Engineer: A tryptophan on a strand marks the site on our target, a putative restriction endonuclease domain-containing protein. The binder is a nanobody, numbered sequentially rather than by an antibody scheme.

The target is: MNAPLDLKLRKPEFLRWVQEREGRYELKGGIVTVQAGTTRGHAIICARFLSEILGQLDRNAWEACIADLGVEIGETVRYPDVLVESAGRDGRDLSTSEPALLVEVLSPSSVGTDMTEKPAEYAMLPTLKAYIVASQEEPIVWIWSRGQPQGGAVGEMPQQPLEIAGRDGIIEVPDLGLALSLSEIYRSIGTQ

The starting binder is: QVQLQESGGGLVQAGGSLRLSCAASGNGLSLLIMGWYRQAPGKEREFVAAILSSGLTNYADSVKGRFTISRDNAKNTVYLQMNSLKPEDTAVYYCASGFLTYWGQGTQVTVSS

Backbone model:
């Protein structure tokens, strides 16, 4: 359950505040929200995404990591489940503003206003090449892929995702050299 | 392709109840997430309630305790039971599926004082 607390923090304060606590939190427009706990299925799918990404990514150019690095968007800090960014960043940083790929595995508590808010927020990050949302229950994912640059301008993120459904589906992120198989991500997960 | 058709809207007095239905057709994976959104005149569309095929639900704070979402997987139909209706609930209610990929045409709910 993603619930707001009656607590407002600035980003640097929040990033330190969250280090002192058990649990999962995000900052939305300066207001701290509590994030619901995760399941075995969620954890497994996150791990499989990370494994497949690391197996295909050019590790000289890119680094992938898990949910402990914050993504800053204005006065909002989010913790997507997997992210990719350019390699060579300071290992002591608590956050990034320049992700290239974000992956989130849906939980019941994120089904709602987050489904409209997060894609719009992430679209504001000019470095982001793709945003992937994955079901934890069945082999279906949604991907927003940034279009090609036009006249020196950053390409646009679409308003609607591409839906990739079924175990034979492939998630393609060509700018990162990724072709992620749903059959591998969802092996032994789902009824189909 | 997914097609969604809402029904059950209408005019009701404050304190009353309505039950909305959303009949769906299409790929079963595209119906994994189904939900209700609403849009009052001059406002942005806002989340009301959602249900996963597993039966897990989520509600907007403004409707918790008053609205109940349910689904009948055999009929591919999602329901929104709306109790203790308030004038603030007046809106066009839309059924959606997928990651807000498919939408119905909407059904008007009007709550009079």
């Amino acid at each position: 359950m993603n619930a707001p607390l009656d607590l407002k923090l600035r980003k640097p304060e929040f990033l330190r505040w969250v280090q002192e606590r058990e649990g999962r939190y995000e900052l939305k427009g300066g207001i701290v929200t509590v994030q619901a706990g995760t399941t075995r299925g969620h954890a497994i799918i996150c791990a499989r995404f990370l494994s497949e990404i690391l197996g295909q990514l050019d590790r000289n150019a890119w680094e992938a990591c898990i949910a402990d690095l914050g993504v800053e968007i204005g006065e909002t800090v989010r913790y997507p489940d997997v992210l990719v960014e350019s390699a060579g960043r300071d290992g002591r940083d608590l956050s990034t503003s320049e992700p290239a790929l974000l992956v989130e595995v849906l939980s019941p508590s994120s089904v709602g206003t987050d489904m409209t808010e997060k894609p719009a927020e992430y679209a504001m990050l000019p470095t982001l090449k793709a945003y992937i949302v994955a079901s934890q229950e069945e082999p279906i994912v949604w991907i927003w892929s940034r279009g090609q640059p036009q006249g020196g301008a950053v390409g646009e993120m679409p308003q609607q995702p591409l839906e990739i459904a079924g175990r034979d589906g492939i998630i393609e992120v060509p700018d990162l050299g990724l072709a992620l198989s749903l059959s591998e991500i969802y092996r032994s997960i789902g009824t189909q | 392709q997914v097609q969604l058709q809402e029904s059950g809207g209408g005019l009701v007095q404050a304190g009353g109840s309505l039950r909305l239905s959303c009949a769906a057709s299409g790929n079963g994976l595209s119906l994994l997430i189904m939900g209700w959104y609403r849009q009052a005149p001059g406002k942005e569309r806002e989340f009301v309630a959602a249900i996963l095929s597993s039966g897990l639900t989520n509600y907007a704070d403004s409707v918790k305790g008053r609205f109940t979402i349910s689904r009948d997987n055999a009929k591919n139909t999602v329901y929104l039971q709306m109790n203790s209706l308030k004038p603030e609930d007046t809106a066009v209610y839309y059924c959606a599926s997928g990651f807000l990929t498919y939408w119905g045409q909407g059904t008007q709910v009007t709550v009079s004082s």

Analyst: That tryptophan is target W142, which meets binder I33 and F99. Every structure and outcome here is a computed view of the interface, not a laboratory measurement. Each variant is built on, and compared with, the best design so far, the incumbent.

Engineer: Binder G28 in CDR1 has no steady contact, and S53 in CDR2 grazes target E137. Does G28P+S53R hurt binding?

Analyst: No, it is predicted to help, and both mutations carry forward. R53 forms a salt bridge with target E138, while P28 still lacks a partner. Charge pairing is the likely reason, though neither mutation is tried alone.

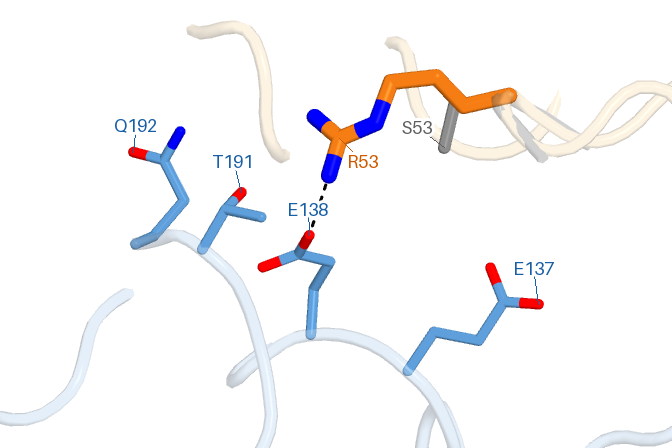
S53R near target E137 and E138, with the old side chain gray, the new one orange and target residues blue. Here and below, any dashes link polar atoms that lie close in one sampled model; some don't hold up in repeat predictions, and the text doesn't count them.

Engineer: Binder A50 brushes target V111, and Y102 in CDR3 hydrogen-bonds to target E163. Is A50I+Y102R an improvement?

Analyst: No, a large predicted regression. I50 reaches target V111 and M115, but R102 loses the hydrogen bond. Either that loss or crowding at 50 could be responsible.

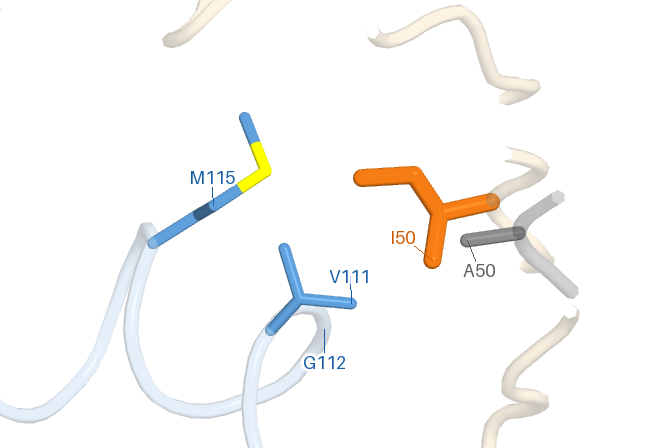
A50I beside target V111, G112 and M115.

Engineer: Binder L32 in CDR1 rests against target E138. In what direction, if any, does L32Y move binding?

Analyst: Sharply downward in the prediction. No reliable pose emerges, so contacts cannot explain it. Perhaps the loop, as it stands, accommodates the ring poorly.

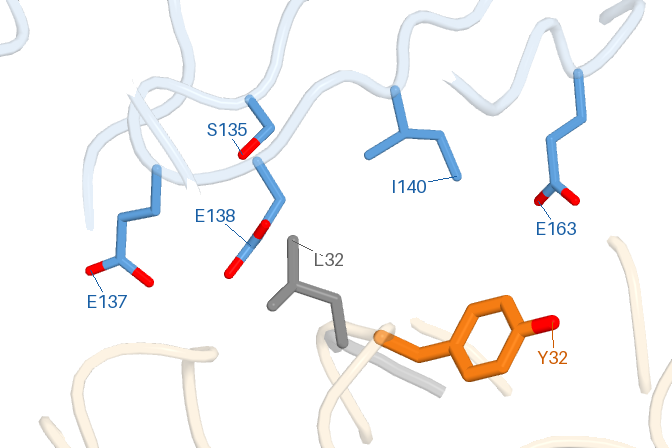
L32Y laid onto the earlier design's pose, near target S135, E137 and E138.

Engineer: Binder N58 in CDR2 hydrogen-bonds to the backbone of target V111. After N58F, does the binder bind more or less avidly?

Analyst: Less avidly, as modelled. F58 lies against target V111 and G112, but its ring cannot make that bond. This stretch of backbone probably prefers a polar partner.

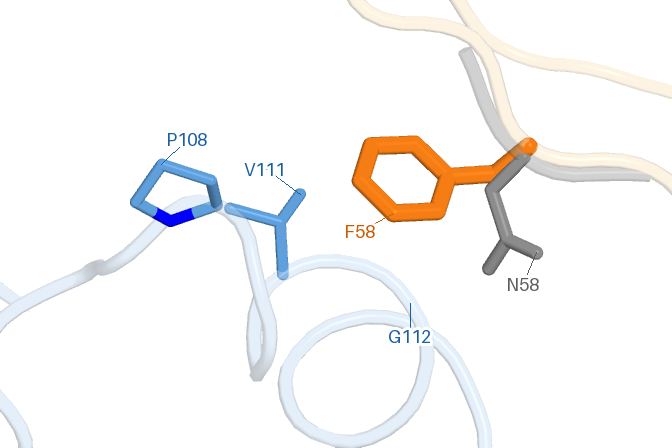
N58F near target P108, V111 and G112, with the old binder laid onto the new pose.

Engineer: Binder L100 in CDR3 touches target M115. Does L100G make it bind better?

Analyst: No, predicted binding stays about the same, and the incumbent keeps leucine. G100 only skims target Q160, while contacts elsewhere shift. The leucine's packing seems dispensable.

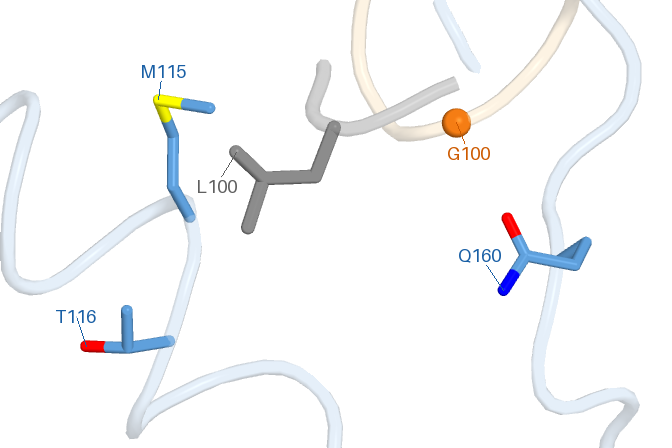
L100G near target M115, T116 and Q160.

Engineer: Binder I33 in CDR1 nestles among target L106, M115 and W142, sharing M115 with binder L100. Does I33T+L100N hurt binding?

Analyst: Yes, predicted binding suffers badly. T33 keeps only M115, while N100 hydrogen-bonds to target Q160 and the M115 backbone. Small, polar threonine may underfill a greasy patch, but the two effects cannot be separated.

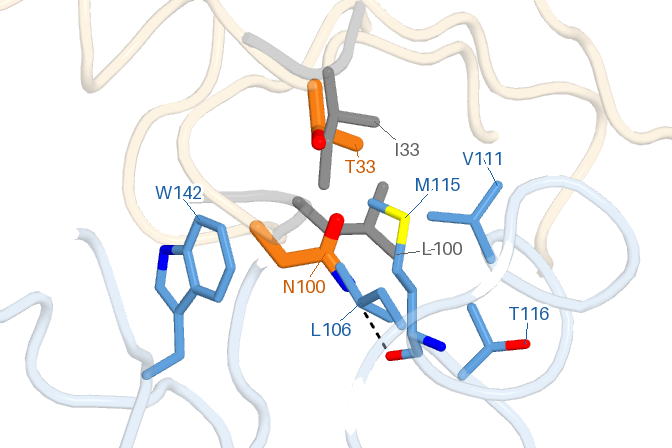
I33T+L100N with target L106, M115, T116 and W142.

Engineer: Binder L32 touches target E138, and F99 in CDR3 sits among target M115, V133, W142 and W144. Does L32F+F99Y represent an improvement?

Analyst: No, a severe computed regression, with no dependable pose to interpret. A hydroxyl could be costly in that hydrophobic pocket, but the ring at 32 is also a suspect.

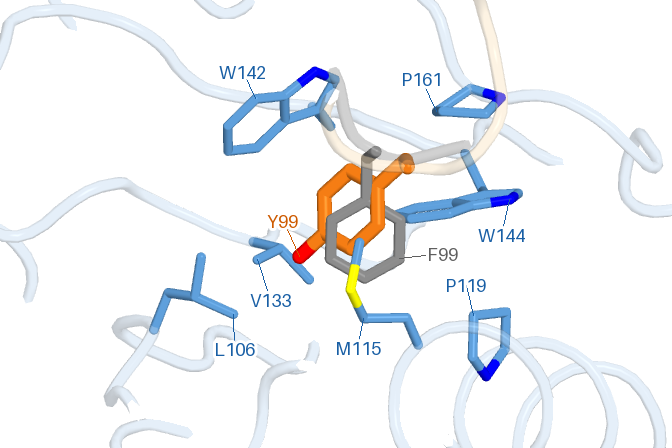
F99Y laid onto the earlier design's pose, among target M115, V133, W142 and W144.

Engineer: Which way does F99N alone, in that same pocket, move binding?

Analyst: Far downward, by prediction. N99 retains target M115 and W142 but loses V133 and W144. A short amide is probably a poor substitute for a ring between nonpolar walls.

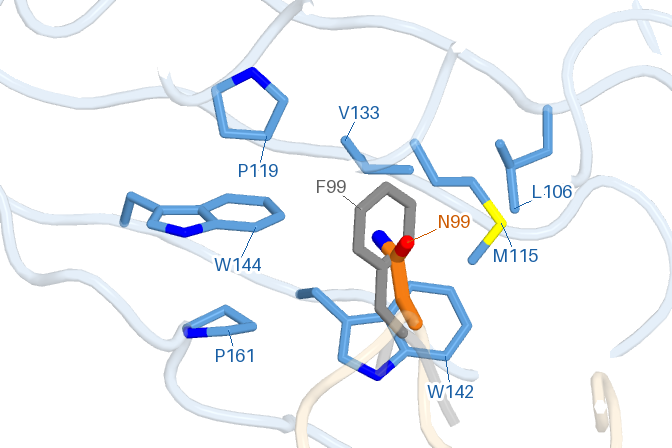
F99N among target M115, V133, W142 and W144.

Engineer: Binder L29 in CDR1 contacts target E138, I140, A165 and Q192. Is binding more or less avid after L29F?

Analyst: More avid, as predicted, so F29 joins the incumbent. It covers target P139, I140, A165 and G166, a largely nonpolar surface that plausibly suits a flat ring. Binder S54 gains a hydrogen bond to target E137, while binder Y102 loses its bond to E163.

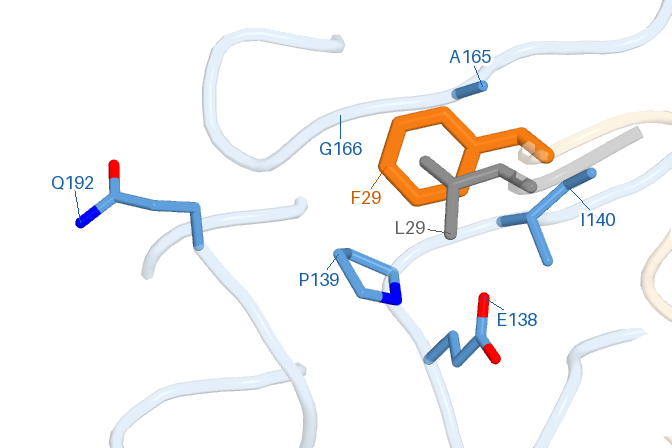
L29F beside target P139, I140, A165 and G166.

Engineer: With binder F29 on that surface and R53 paired with target E138, I have two separate ideas to compare with the incumbent's fit: polarity at 29 and bulk at A50, which touches target V111. Does the combination F29Y+A50L bind better?

Analyst: No, it is expected to bind far worse. Y29 loses target P139, L50 still meets V111, and binder N58 loses its backbone bond. Crowding at 50 would fit the A50I variant too, although the new hydroxyl may contribute.

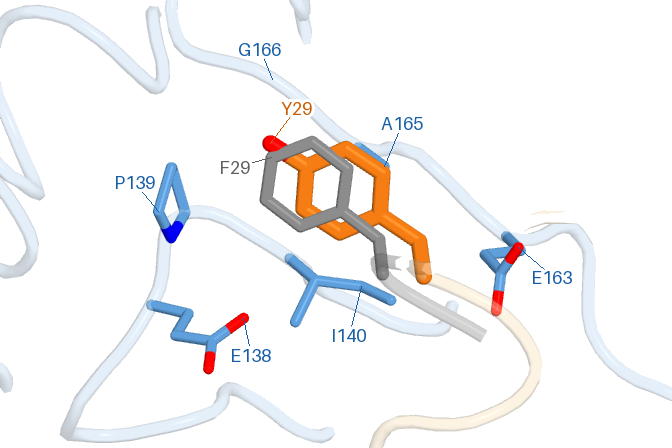
F29Y near target P139, I140, A165 and G166.

Engineer: F29R+R53Y replaces both that ring and the salt bridge. Does it hurt binding?

Analyst: Yes, heavily, in the prediction. R29 only grazes the ring's former surface, and Y53 just reaches target E137. Lost packing and lost charge pairing are both plausible causes.

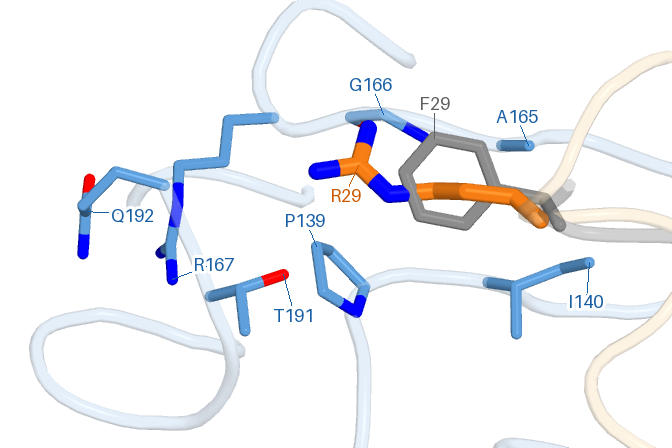
F29R near target P139, I140, A165 and G166.

Engineer: Binder L100 now lies against target M115 and T116. Is L100R an improvement?

Analyst: No, a large modelled regression, despite hydrogen bonds to target Q160 and the M115 backbone. Since glycine is tolerated earlier, the cost probably comes from accommodating a long, charged side chain.

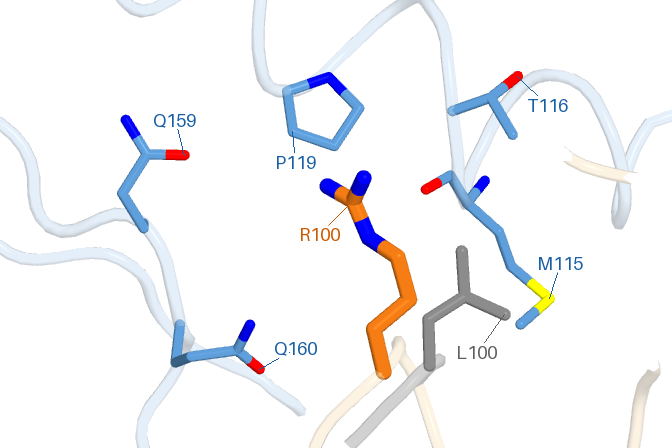
L100R near target M115, T116 and Q160.

Engineer: Binder I33 still meets target L106, M115 and W142. Where does I33L move binding?

Analyst: Steeply downward, as computed. L33 touches target V111 and M115, giving up L106 and W142. The two side chains are isomers, so branching and shape appear to matter beyond hydrophobicity.

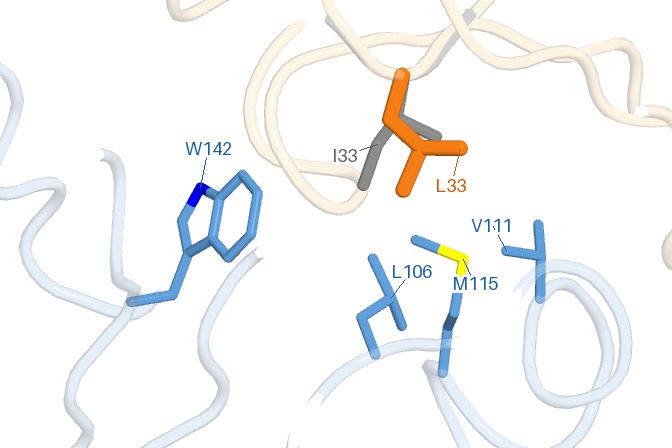
I33L among target L106, V111, M115 and W142.

Engineer: Binder L32 leans on target E138, and A50 on target V111. Does L32M+A50Q bind more or less avidly?

Analyst: Much less avidly, the prediction suggests. The pose is too uncertain to assign blame, though this is another variant that enlarges position 50.

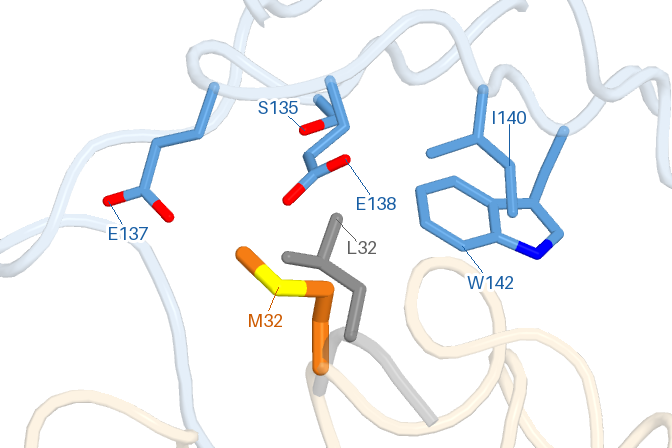
L32M near target S135, E137, E138 and I140.

Engineer: Binder S54 in CDR2 hydrogen-bonds to target E137. Does S54T make binding better?

Analyst: No, predicted binding is worse. T54 keeps the bond and adds packing against E137, so the contacts leave the decline unexplained.

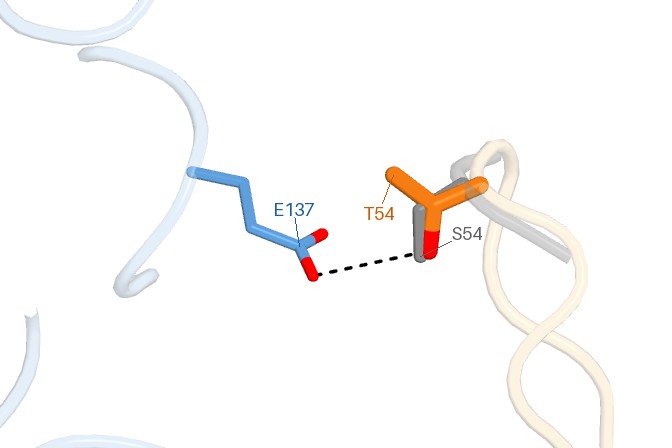
S54T beside target E137.

Engineer: Binder L32 still contacts only target E138. Does L32Y hurt binding in the present incumbent?

Analyst: No, here it is predicted to help, and it carries forward. Y32 hydrogen-bonds to target S135 and E137 and lies against both, plus E138, I140 and W142. Tyrosine seems suited to this mixed polar and greasy surface. Only L29F distinguishes this from the earlier L32Y variant, so F29 may position the loop to admit the ring.

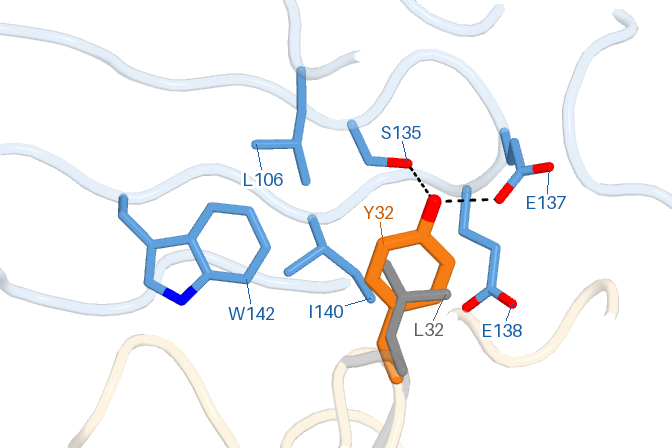
L32Y among target S135, E137, E138, I140 and W142.

Engineer: Next door, binder I33 holds target L106, M115 and W142. Does I33Y represent an improvement?

Analyst: No, a large predicted regression. Like leucine, Y33 meets target V111 and M115 but misses L106 and W142. The ring probably cannot fit where isoleucine does.

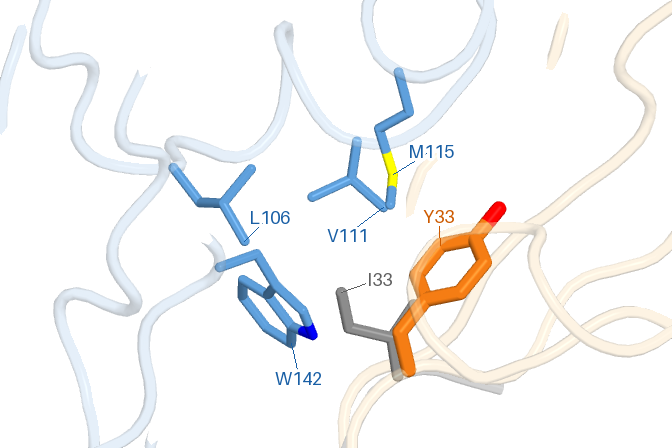
I33Y among target L106, V111, M115 and W142.

Engineer: Which design is best overall?

Analyst: G28P+L29F+L32Y+S53R, which has a confidently modelled interface and is predicted to bind far better than the start.

Its sequence is: QVQLQESGGGLVQAGGSLRLSCAASGNPFSLYIMGWYRQAPGKEREFVAAILRSGLTNYADSVKGRFTISRDNAKNTVYLQMNSLKPEDTAVYYCASGFLTYWGQGTQVTVSS

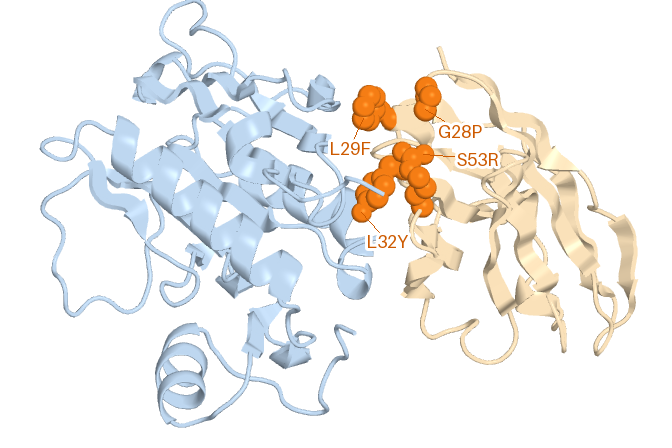
The final complex, with the target pale blue, the binder pale orange and side chains that differ from the start as orange spheres.

Engineer: What does this target want from a binder?

Analyst: The predictions favor a closely fitted hydrophobic core: isoleucine at binder 33 against target L106, M115 and W142, and phenylalanine at 99 reaching target V133 and W144. Beside it they favor phenylalanine at 29 and, with that in place, tyrosine at 32. At the rim they favor polar partners: serine at 54 for target E137, asparagine at 58 for the target backbone, and probably arginine at 53 for E138.

They disfavor reshaping 33, a small polar residue at 99, phenylalanine at 58, threonine at 54 and arginine at 100. Keeping 50 small looks prudent, though larger residues appear there only in paired mutations. Positions 29 and 32 are best chosen together, since the predicted value of tyrosine at 32 reverses with the residue at 29.